# Minibinder mutations at an ester cyclase interface

The target is an ester cyclase from an Acidimicrobiaceae bacterium.

Target sequence: MTDKRSKPNVERLYECLTDGRYEEARTFLHPDYHSNTQPYETSADALFEEVEAIKQAMTSLKRETILTMVDGDMEVILQRVEGIDPSSGDTVAYRSADFFRKAGDGRFIEHWDAITFDGDDLFDSIEL

Starting binder sequence: MRVRIKQDGRKKSDNELELEVTAYIFDDDGNLVAIEEMKAIGTPSEVAEALIELYEKVKEKLKQ

This is the structural model for those sequences.
Amino acid sequence: MTDKRSKPNVERLYECLTDGRYEEARTFLHPDYHSNTQPYETSADALFEEVEAIKQAMTSLKRETILTMVDGDMEVILQRVEGIDPSSGDTVAYRSADFFRKAGDGRFIEHWDAITFDGDDLFDSIEL
Amino acid sequence: MRVRIKQDGRKKSDNELELEVTAYIFDDDGNLVAIEEMKAIGTPSEVAEALIELYEKVKEKLKQ
């Protein structure tokens, strides 16, 4: 008996995004993928562009999964993301809660998030 | 208007997620004009529904 276990698809997605493996990341995403909380994230390509922008704003980006849960067509991941602001050299970090709904074919089609930056009680926020 | 989010979440059990979210709503002058919040404990789907409900309340405040 092996101890290997399959990772939830949402964890595999974020590994691909972190590593820049966007064609592999696309295999998890429905053609109609969109965010309901980030209005410009209207496609997989828009997601990849945003991920690239984040990586440029936070160099040496490191992701820590706090928790992952799967419930029917919903997968949720809570994570802490940390990196270095290249303009200041300071560590910057945020926590996010990300919810993904799967379409009938098992690919993610809808996304919601809630993001809190470390260090201050209040930060500029997501657009709704 | 602008919205700032404070969130914290934790696993309560193998099937139970707790998520707290507070949305602080500021006008264009930077004054706090509303606070909307949720706290939900349940399955990921139940918690997601609570988050969706919170954001609908926030959207309603942004129309004002």
């Amino acid at each position: 008996m092996t101890d290997k276990r399959s990772k939830p698809n949402v964890e595999r997605l974020y590994e691909c995004l972190t590593d820049g493996r966007y064609e592999e990341a696309r295999t998890f995403l429905h053609p109609d993928y969109h965010s309901n909380t980030q209005p410009y994230e209207t496609s997989a390509d828009a997601l990849f562009e945003e991920v690239e922008a984040i990586k440029q704003a936070m160099t040496s980006l490191k992701r820590e999964t706090i928790l992952t849960m799967v419930d029917g067509d919903m997968e949720v991941i809570l994570q802490r993301v940390e990196g270095i602001d290249p303009s200041s050299g300071d560590t910057v970090a945020y926590r996010s809660a990300d919810f993904f709904r799967k379409a009938g074919d098992g690919r993610f089609i809808e996304h919601w998030d809630a993001i809190t930056f470390d260090g201050d009680d209040l930060f500029d926020s997501i657009e709704l | 208007m602008r919205v700032r989010i404070k969130q914290d979440g934790r696993k309560k059990s193998d099937n139970e997620l707790e998520l707290e979210v507070t949305a602080y709503i500021f006008d264009d002058d930077g004054n706090l004009v509303a606070i909307e919040e949720m706290k939900a404990i349940g399955t990921p789907s139940e918690v997601a529904e609570a988050l969706i409900e919170l954001y609908e309340k926030v959207k309603e405040k942004l129309k004002q």

Every structure and every effect on binding described here is computed, not measured.

## The helix and first strand

Trial 1 makes the helix mutation Y55D, and the variant is predicted to bind better. Binder Tyr55 lies against target Thr37 and Ile126 and hydrogen-bonds to the backbone of Asp113. The shorter Asp55 retains only Thr37, but now hydrogen-bonds to it, suggesting that a small polar group suits this loop. New contacts also join binder Lys6, Val21 and Leu51 to target Leu122, Ala114 and Trp112, respectively. Y55D enters the parent sequence, the best design so far.

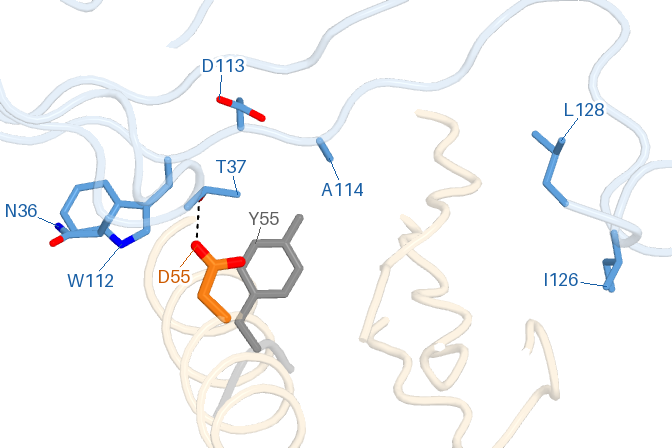
Y55D near target Thr37, Asp113 and Ile126, with the old side chain in gray, the new one in orange and target residues in blue. Only one of the repeated predictions is pictured each time, with dashes for its possible hydrogen bonds; some don't hold up in repeat predictions, and the text doesn't count them.

Trial 2 pairs Q7F in the first strand with A48L in the helix, and predicted binding improves. Binder Gln7 mainly makes hydrogen bonds, to target Arg95 and Thr116, while touching Ala114. Phe7 keeps a backbone bond to Arg95 and spreads across target Leu78, Arg95, Ser96, Ala97, Ala114 and Thr116. Binder Leu48 retains the alanine's contacts with target Met74 and Phe99 and also reaches Trp112. Both plausibly bury more of the target's sheet, though their contributions cannot be separated. Both are carried forward.

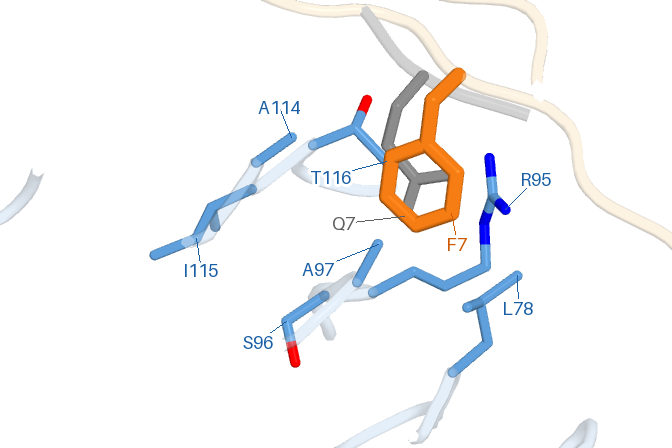
Q7F beside target Leu78, Arg95, Ala97, Ala114 and Thr116.

## The strands and the surface around target Phe99

Trial 3 combines R4A, L17F, L19V and L32F, and is predicted to bind far worse. In the parent sequence, Arg4 forms a salt bridge with target Asp120, while Leu17 and Leu19 of the second strand meet target Phe99. Binder Leu32, in a loop, has no consistent partner. The variant cannot be placed reliably on the target, so the lost charge and the resized hydrophobic side chains are only possible causes. None of the mutations is kept.

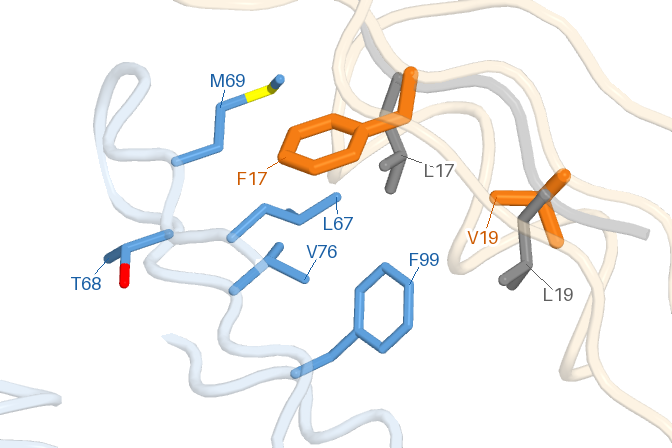
L17F and L19V laid onto the parent's pose, near target Leu67, Met69 and Phe99.

With F7D and L19F, the trial 4 variant is predicted to bind far worse. Binder Asp7 hydrogen-bonds to target Arg95 and Thr116 but gives up the ring's contacts with Leu78, Ser96 and Ala97. Binder Phe19 adds target Ala97 to the leucine's contact with Phe99. A carboxylate beside a largely nonpolar patch is a likely cost, although this trial does not isolate it. The parent sequence stands.

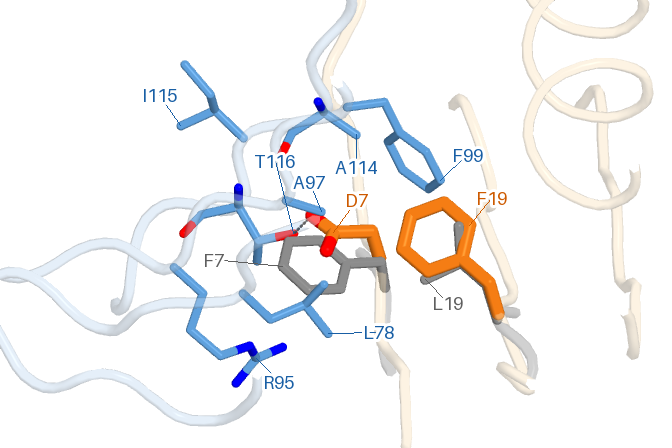
F7D and L19F with target Arg95, Ala97, Phe99 and Thr116.

Trial 5 introduces E16F, L17R, S45F and L48F, and predicted binding is far worse. Binder Glu16 and Ser45 only graze the target, whereas Leu17 rests on target Leu67, Met69 and Phe99, and Leu48 on target Met74, Phe99 and Trp112. No dependable bound arrangement emerges, and the set is dropped. Arginine may be too polar for its site, or the ring at binder position 48 too bulky.

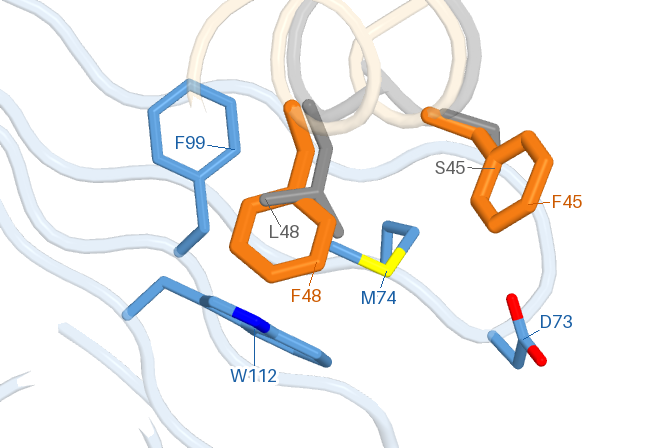
L48F and S45F superimposed on the parent's pose, beside target Asp73, Met74, Phe99 and Trp112.

In trial 6, R4V, F7S, K11F and P44H give a design predicted to bind far worse. The binder sits differently. Its Val4 loses the salt bridge to target Asp120, and its Ser7 leaves the phenylalanine's patch for target Met69. Binder Phe11 trades target Thr68 and Met69 for a surface including Met74, Phe100 and Trp112, while binder His44 moves from the region around target Met69 and Val76 to Phe99 and Trp112. These new contacts apparently cannot replace the old arrangement, and nothing is retained.

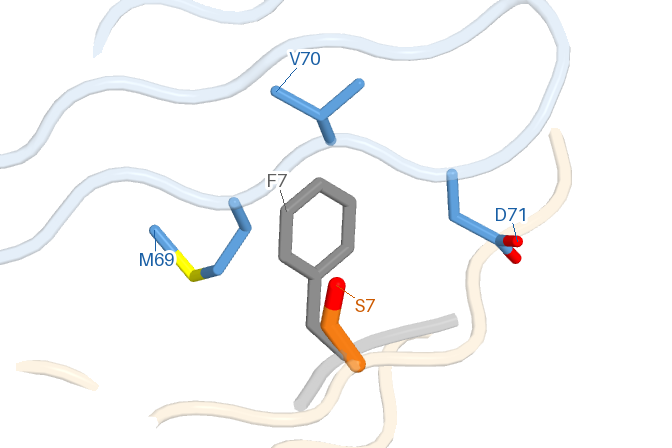
F7S near target Met69, Val70 and Asp71, with the old binder laid onto the new pose.

Trial 7 tests N15R and L17I, which together are predicted to bind worse. Binder Asn15, in a loop, contacts target Asp71, but Arg15 forms no salt bridge there and merely brushes Met69. Binder Ile17 keeps target Met69 and Phe99 and loses Leu67, perhaps because isoleucine branches closer to the backbone than leucine. The decline comes despite a new salt bridge from binder Lys6 to target Glu127, and the pair is discarded.

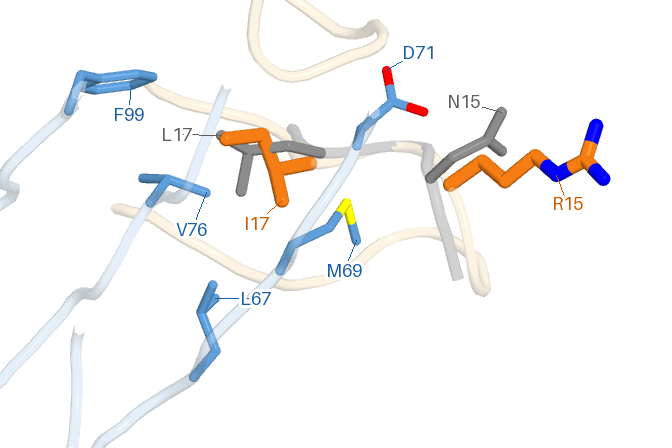
L17I and N15R with target Leu67, Met69, Asp71 and Phe99.

## The first strand along target Arg95 and Thr116

Trial 8 brings together I5L, F7Q, F26W and T43H, with predicted binding about unchanged. Binder Gln7 makes backbone bonds to target Arg95 and Thr116 but covers less of the sheet than phenylalanine. Binder position 5 switches from target Ile115 to Ala114. Two previously peripheral binder positions engage: Trp26 meets target Leu122, Phe123 and Ile126, and His43 hydrogen-bonds to target Asp71. Gains and losses may cancel, and the parent sequence is kept.

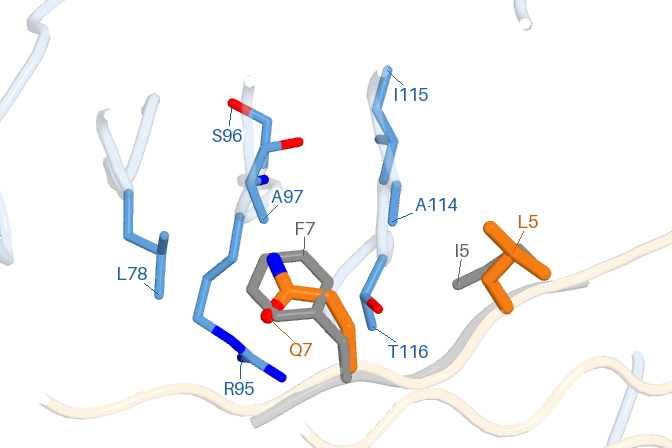
F7Q and I5L alongside target Arg95, Ala114, Ile115 and Thr116.

Carrying F7E and K11R, the trial 9 variant is predicted to bind about as well as the parent sequence. Binder Glu7 exchanges most of the ring's contacts for a salt bridge to target Arg95, which also pairs with binder Asp8. Binder Arg11 reproduces the lysine's contacts with target Thr68 and Met69. Charge pairing may therefore compensate for lost hydrophobic contact, but neither mutation is adopted.

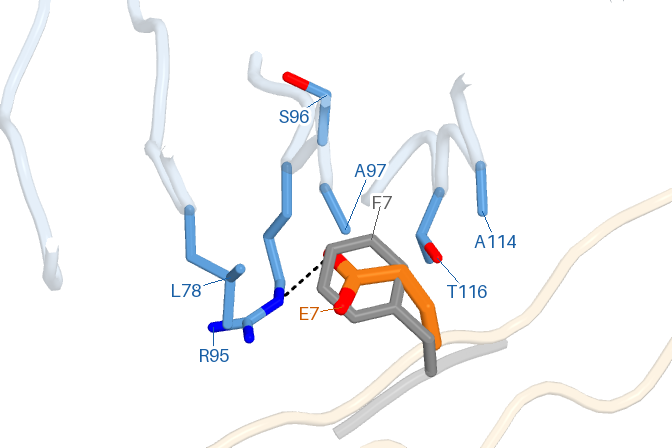
F7E near target Arg95, Ala114 and Thr116.

Trial 10 applies K6Y, F7D, R10Y and L51V, and the result is predicted to bind worse. Binder Asp7 and Asp8 form salt bridges with target Arg95, but the rest of the phenylalanine's footprint is lost. Neither tyrosine gains a real hold, and binder Val51 touches target Phe99 as leucine does. The binder shifts, losing the backbone bond between its Ile5 and target Thr116, as well as helix contacts with target Met74. The salt bridges seem insufficient to offset this, and the variant is set aside.

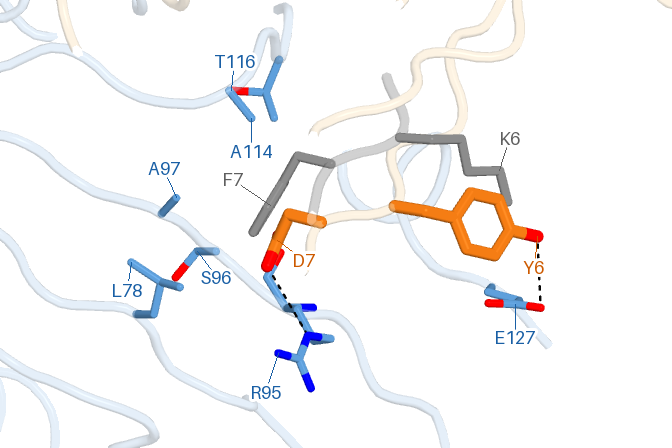
F7D and K6Y with target Arg95, Thr116 and Glu127.

Trial 11 combines I5T, D8E, E16I and L62M, yielding a design predicted to bind better. Binder Thr5 loses contact with target Ile115 but preserves the backbone bond to Thr116. Binder Asp8 has no stable partner in the parent, whereas the longer Glu8 forms a salt bridge with target Arg95. Binder position 16 stays marginal and position 62 unengaged. Elsewhere, binder Phe7 gains a backbone bond to target Thr116, and binder Phe26 reaches target Ile126. Having both the ring and a salt bridge may explain the gain, though no mutation is isolated. All four join the parent sequence.

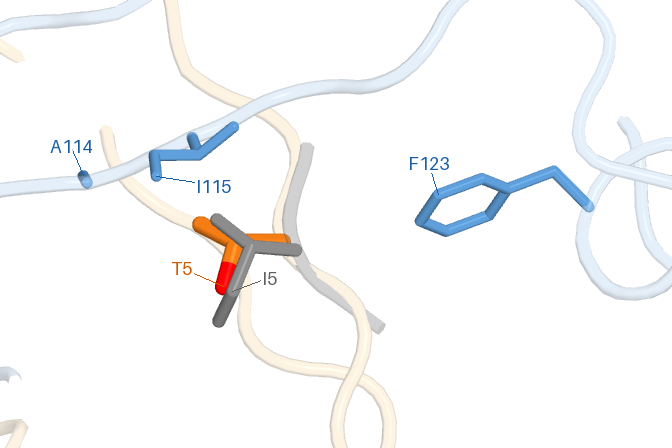
I5T beside target Ala114, Ile115 and Phe123.

## The helix beside target Met74 and Trp112

S45T, in trial 12, leaves predicted binding essentially the same. Serine and threonine at this binder position both only skim target Asp73 and Met74, so the added methyl group appears to have little to bury against. The serine stays.

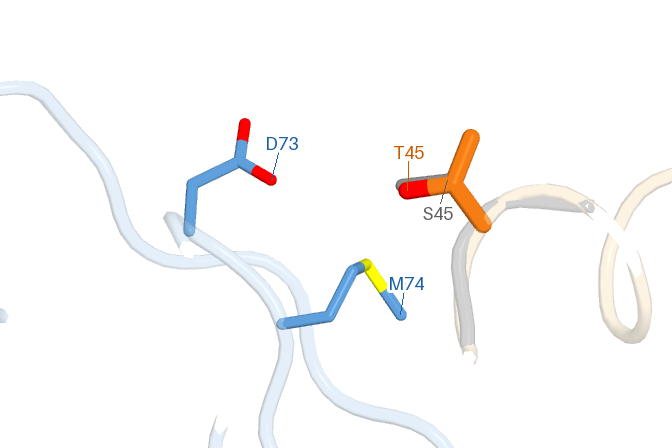
S45T next to target Asp73 and Met74.

Trial 13 makes I52D, which is predicted to bind far worse. Binder Ile52 lies against target Trp112, whereas Asp52 hardly reaches it. The mutation probably removes useful cover from the indole ring and puts a charge in nonpolar surroundings. Aspartate is also a poor helix former. The parent sequence keeps Ile52.

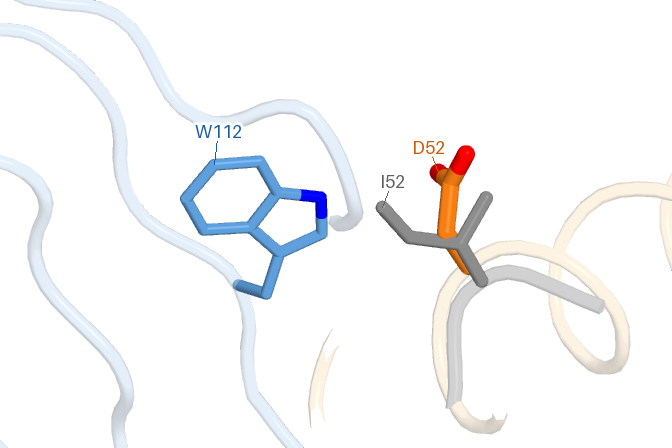
I52D facing target Trp112.

## The first strand over target Leu78 and Ala97

Trial 14 introduces G9M, with no appreciable change in predicted binding. Binder Gly9 makes only glancing contact with target Leu67 and Leu78, while Met9 settles among Leu67, Val76, Leu78, Ala97 and Phe99. Binder Leu17 meanwhile exchanges target Leu67 for Val76. The contacts do not explain why this broader footprint brings no gain. G9M is not carried forward.

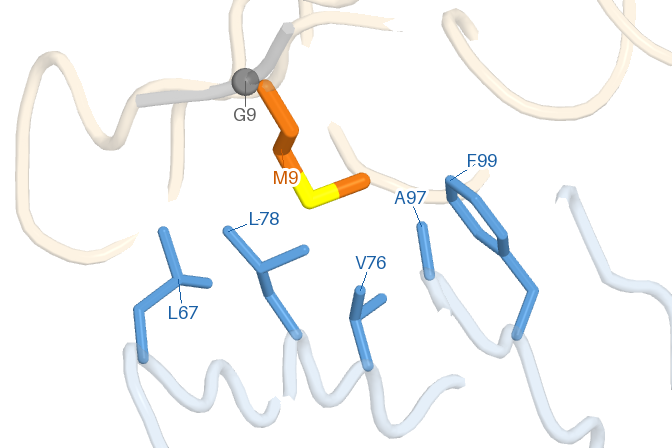
G9M among target Leu67, Val76, Leu78, Ala97 and Phe99.

With F7L, the trial 15 design is predicted to bind worse. Binder Leu7 still touches target Arg95 and Ser96 but loses Leu78, Ala97, Ala114 and Thr116. The backbone bonds from binder positions 5 and 7 to target Thr116 disappear, as does the salt bridge from binder Arg4 to target Asp120. Hydrophobicity alone seems not to substitute for the broad, flat ring, and the mutation is dropped.

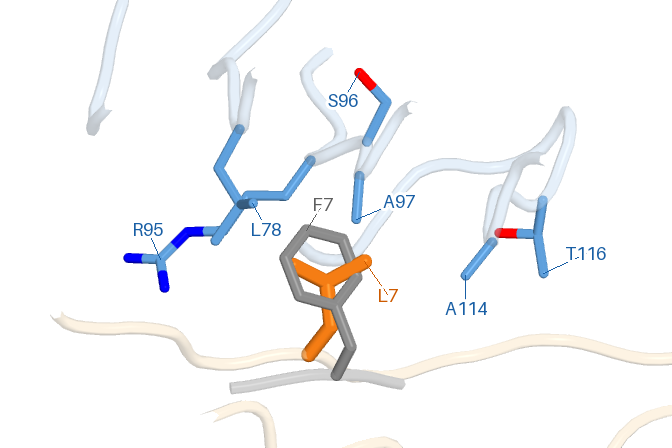
F7L with target Leu78, Arg95, Ser96 and Ala97.

Trial 16 tests F7D alone, and it is predicted to bind far worse. Binder Asp7 keeps the backbone bonds and the contact with target Ala114, and adds hydrogen bonds to Thr116. However, it loses target Leu78, Ser96 and Ala97, and binder Arg4 parts from target Asp120. The extra hydrogen bonds apparently do not repay these losses, and unlike the glutamate in trial 9, this aspartate makes no salt bridge with target Arg95. Phe7 remains.

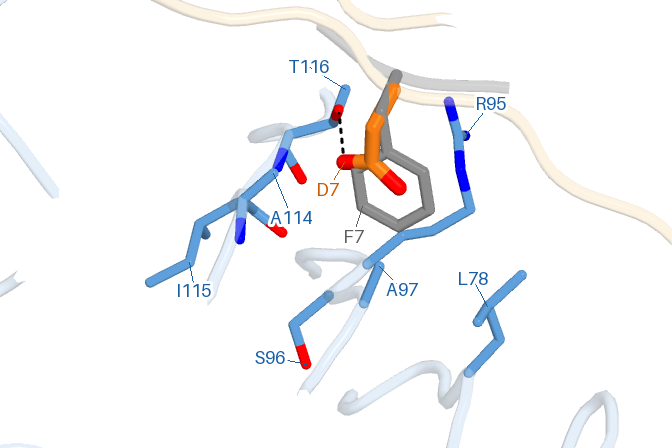
F7D near target Leu78, Arg95, Ala97, Ala114 and Thr116.

## The whole interface

The best design overall is that of trial 11, which carries I5T, Q7F, D8E, E16I, A48L, Y55D and L62M. It is predicted to bind far better than the starting binder, and its interface is modelled with confidence.

Final binder sequence: MRVRTKFEGRKKSDNILELEVTAYIFDDDGNLVAIEEMKAIGTPSEVLEALIELDEKVKEKMKQ

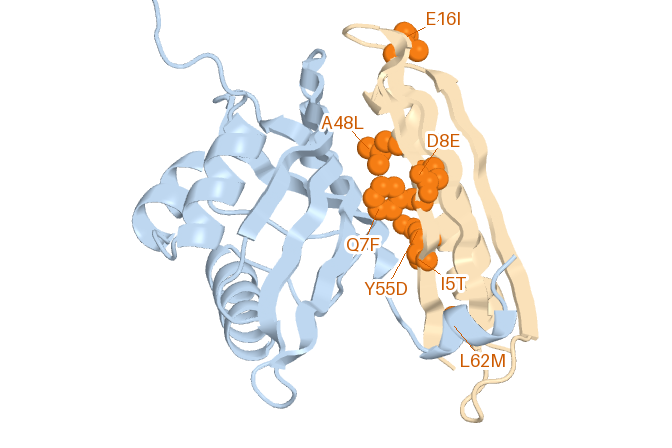
The final complex, with the target in pale blue, the binder in pale orange and side chains that differ from the start as orange spheres.

The predictions favor a binder whose first strand makes backbone hydrogen bonds to target Arg95 and Thr116, with phenylalanine at position 7 covering target Leu78, Ala97 and Ala114. In the best design, binder Glu8 and Arg4 flank this ring and pair with target Arg95 and Asp120. Aspartate and leucine at position 7 are each disfavored, while glutamine and glutamate hold level in combinations that gain other contacts.

The predictions also favor aliphatic side chains over target Met74, Phe99 and Trp112. The evidence is clearest for binder Ile52. Support for binder Leu17, Leu19, Leu48 and Leu51, and for Pro44, comes only from combined mutations. Aspartate is preferred to tyrosine at binder position 55, although its contact with target Thr37 is not a steady feature of the final interface. The changes to avoid are those that put unpaired charges on the hydrophobic face or disturb the strand pairing, and extra bulk at binder positions 9 and 45 offers no predicted benefit.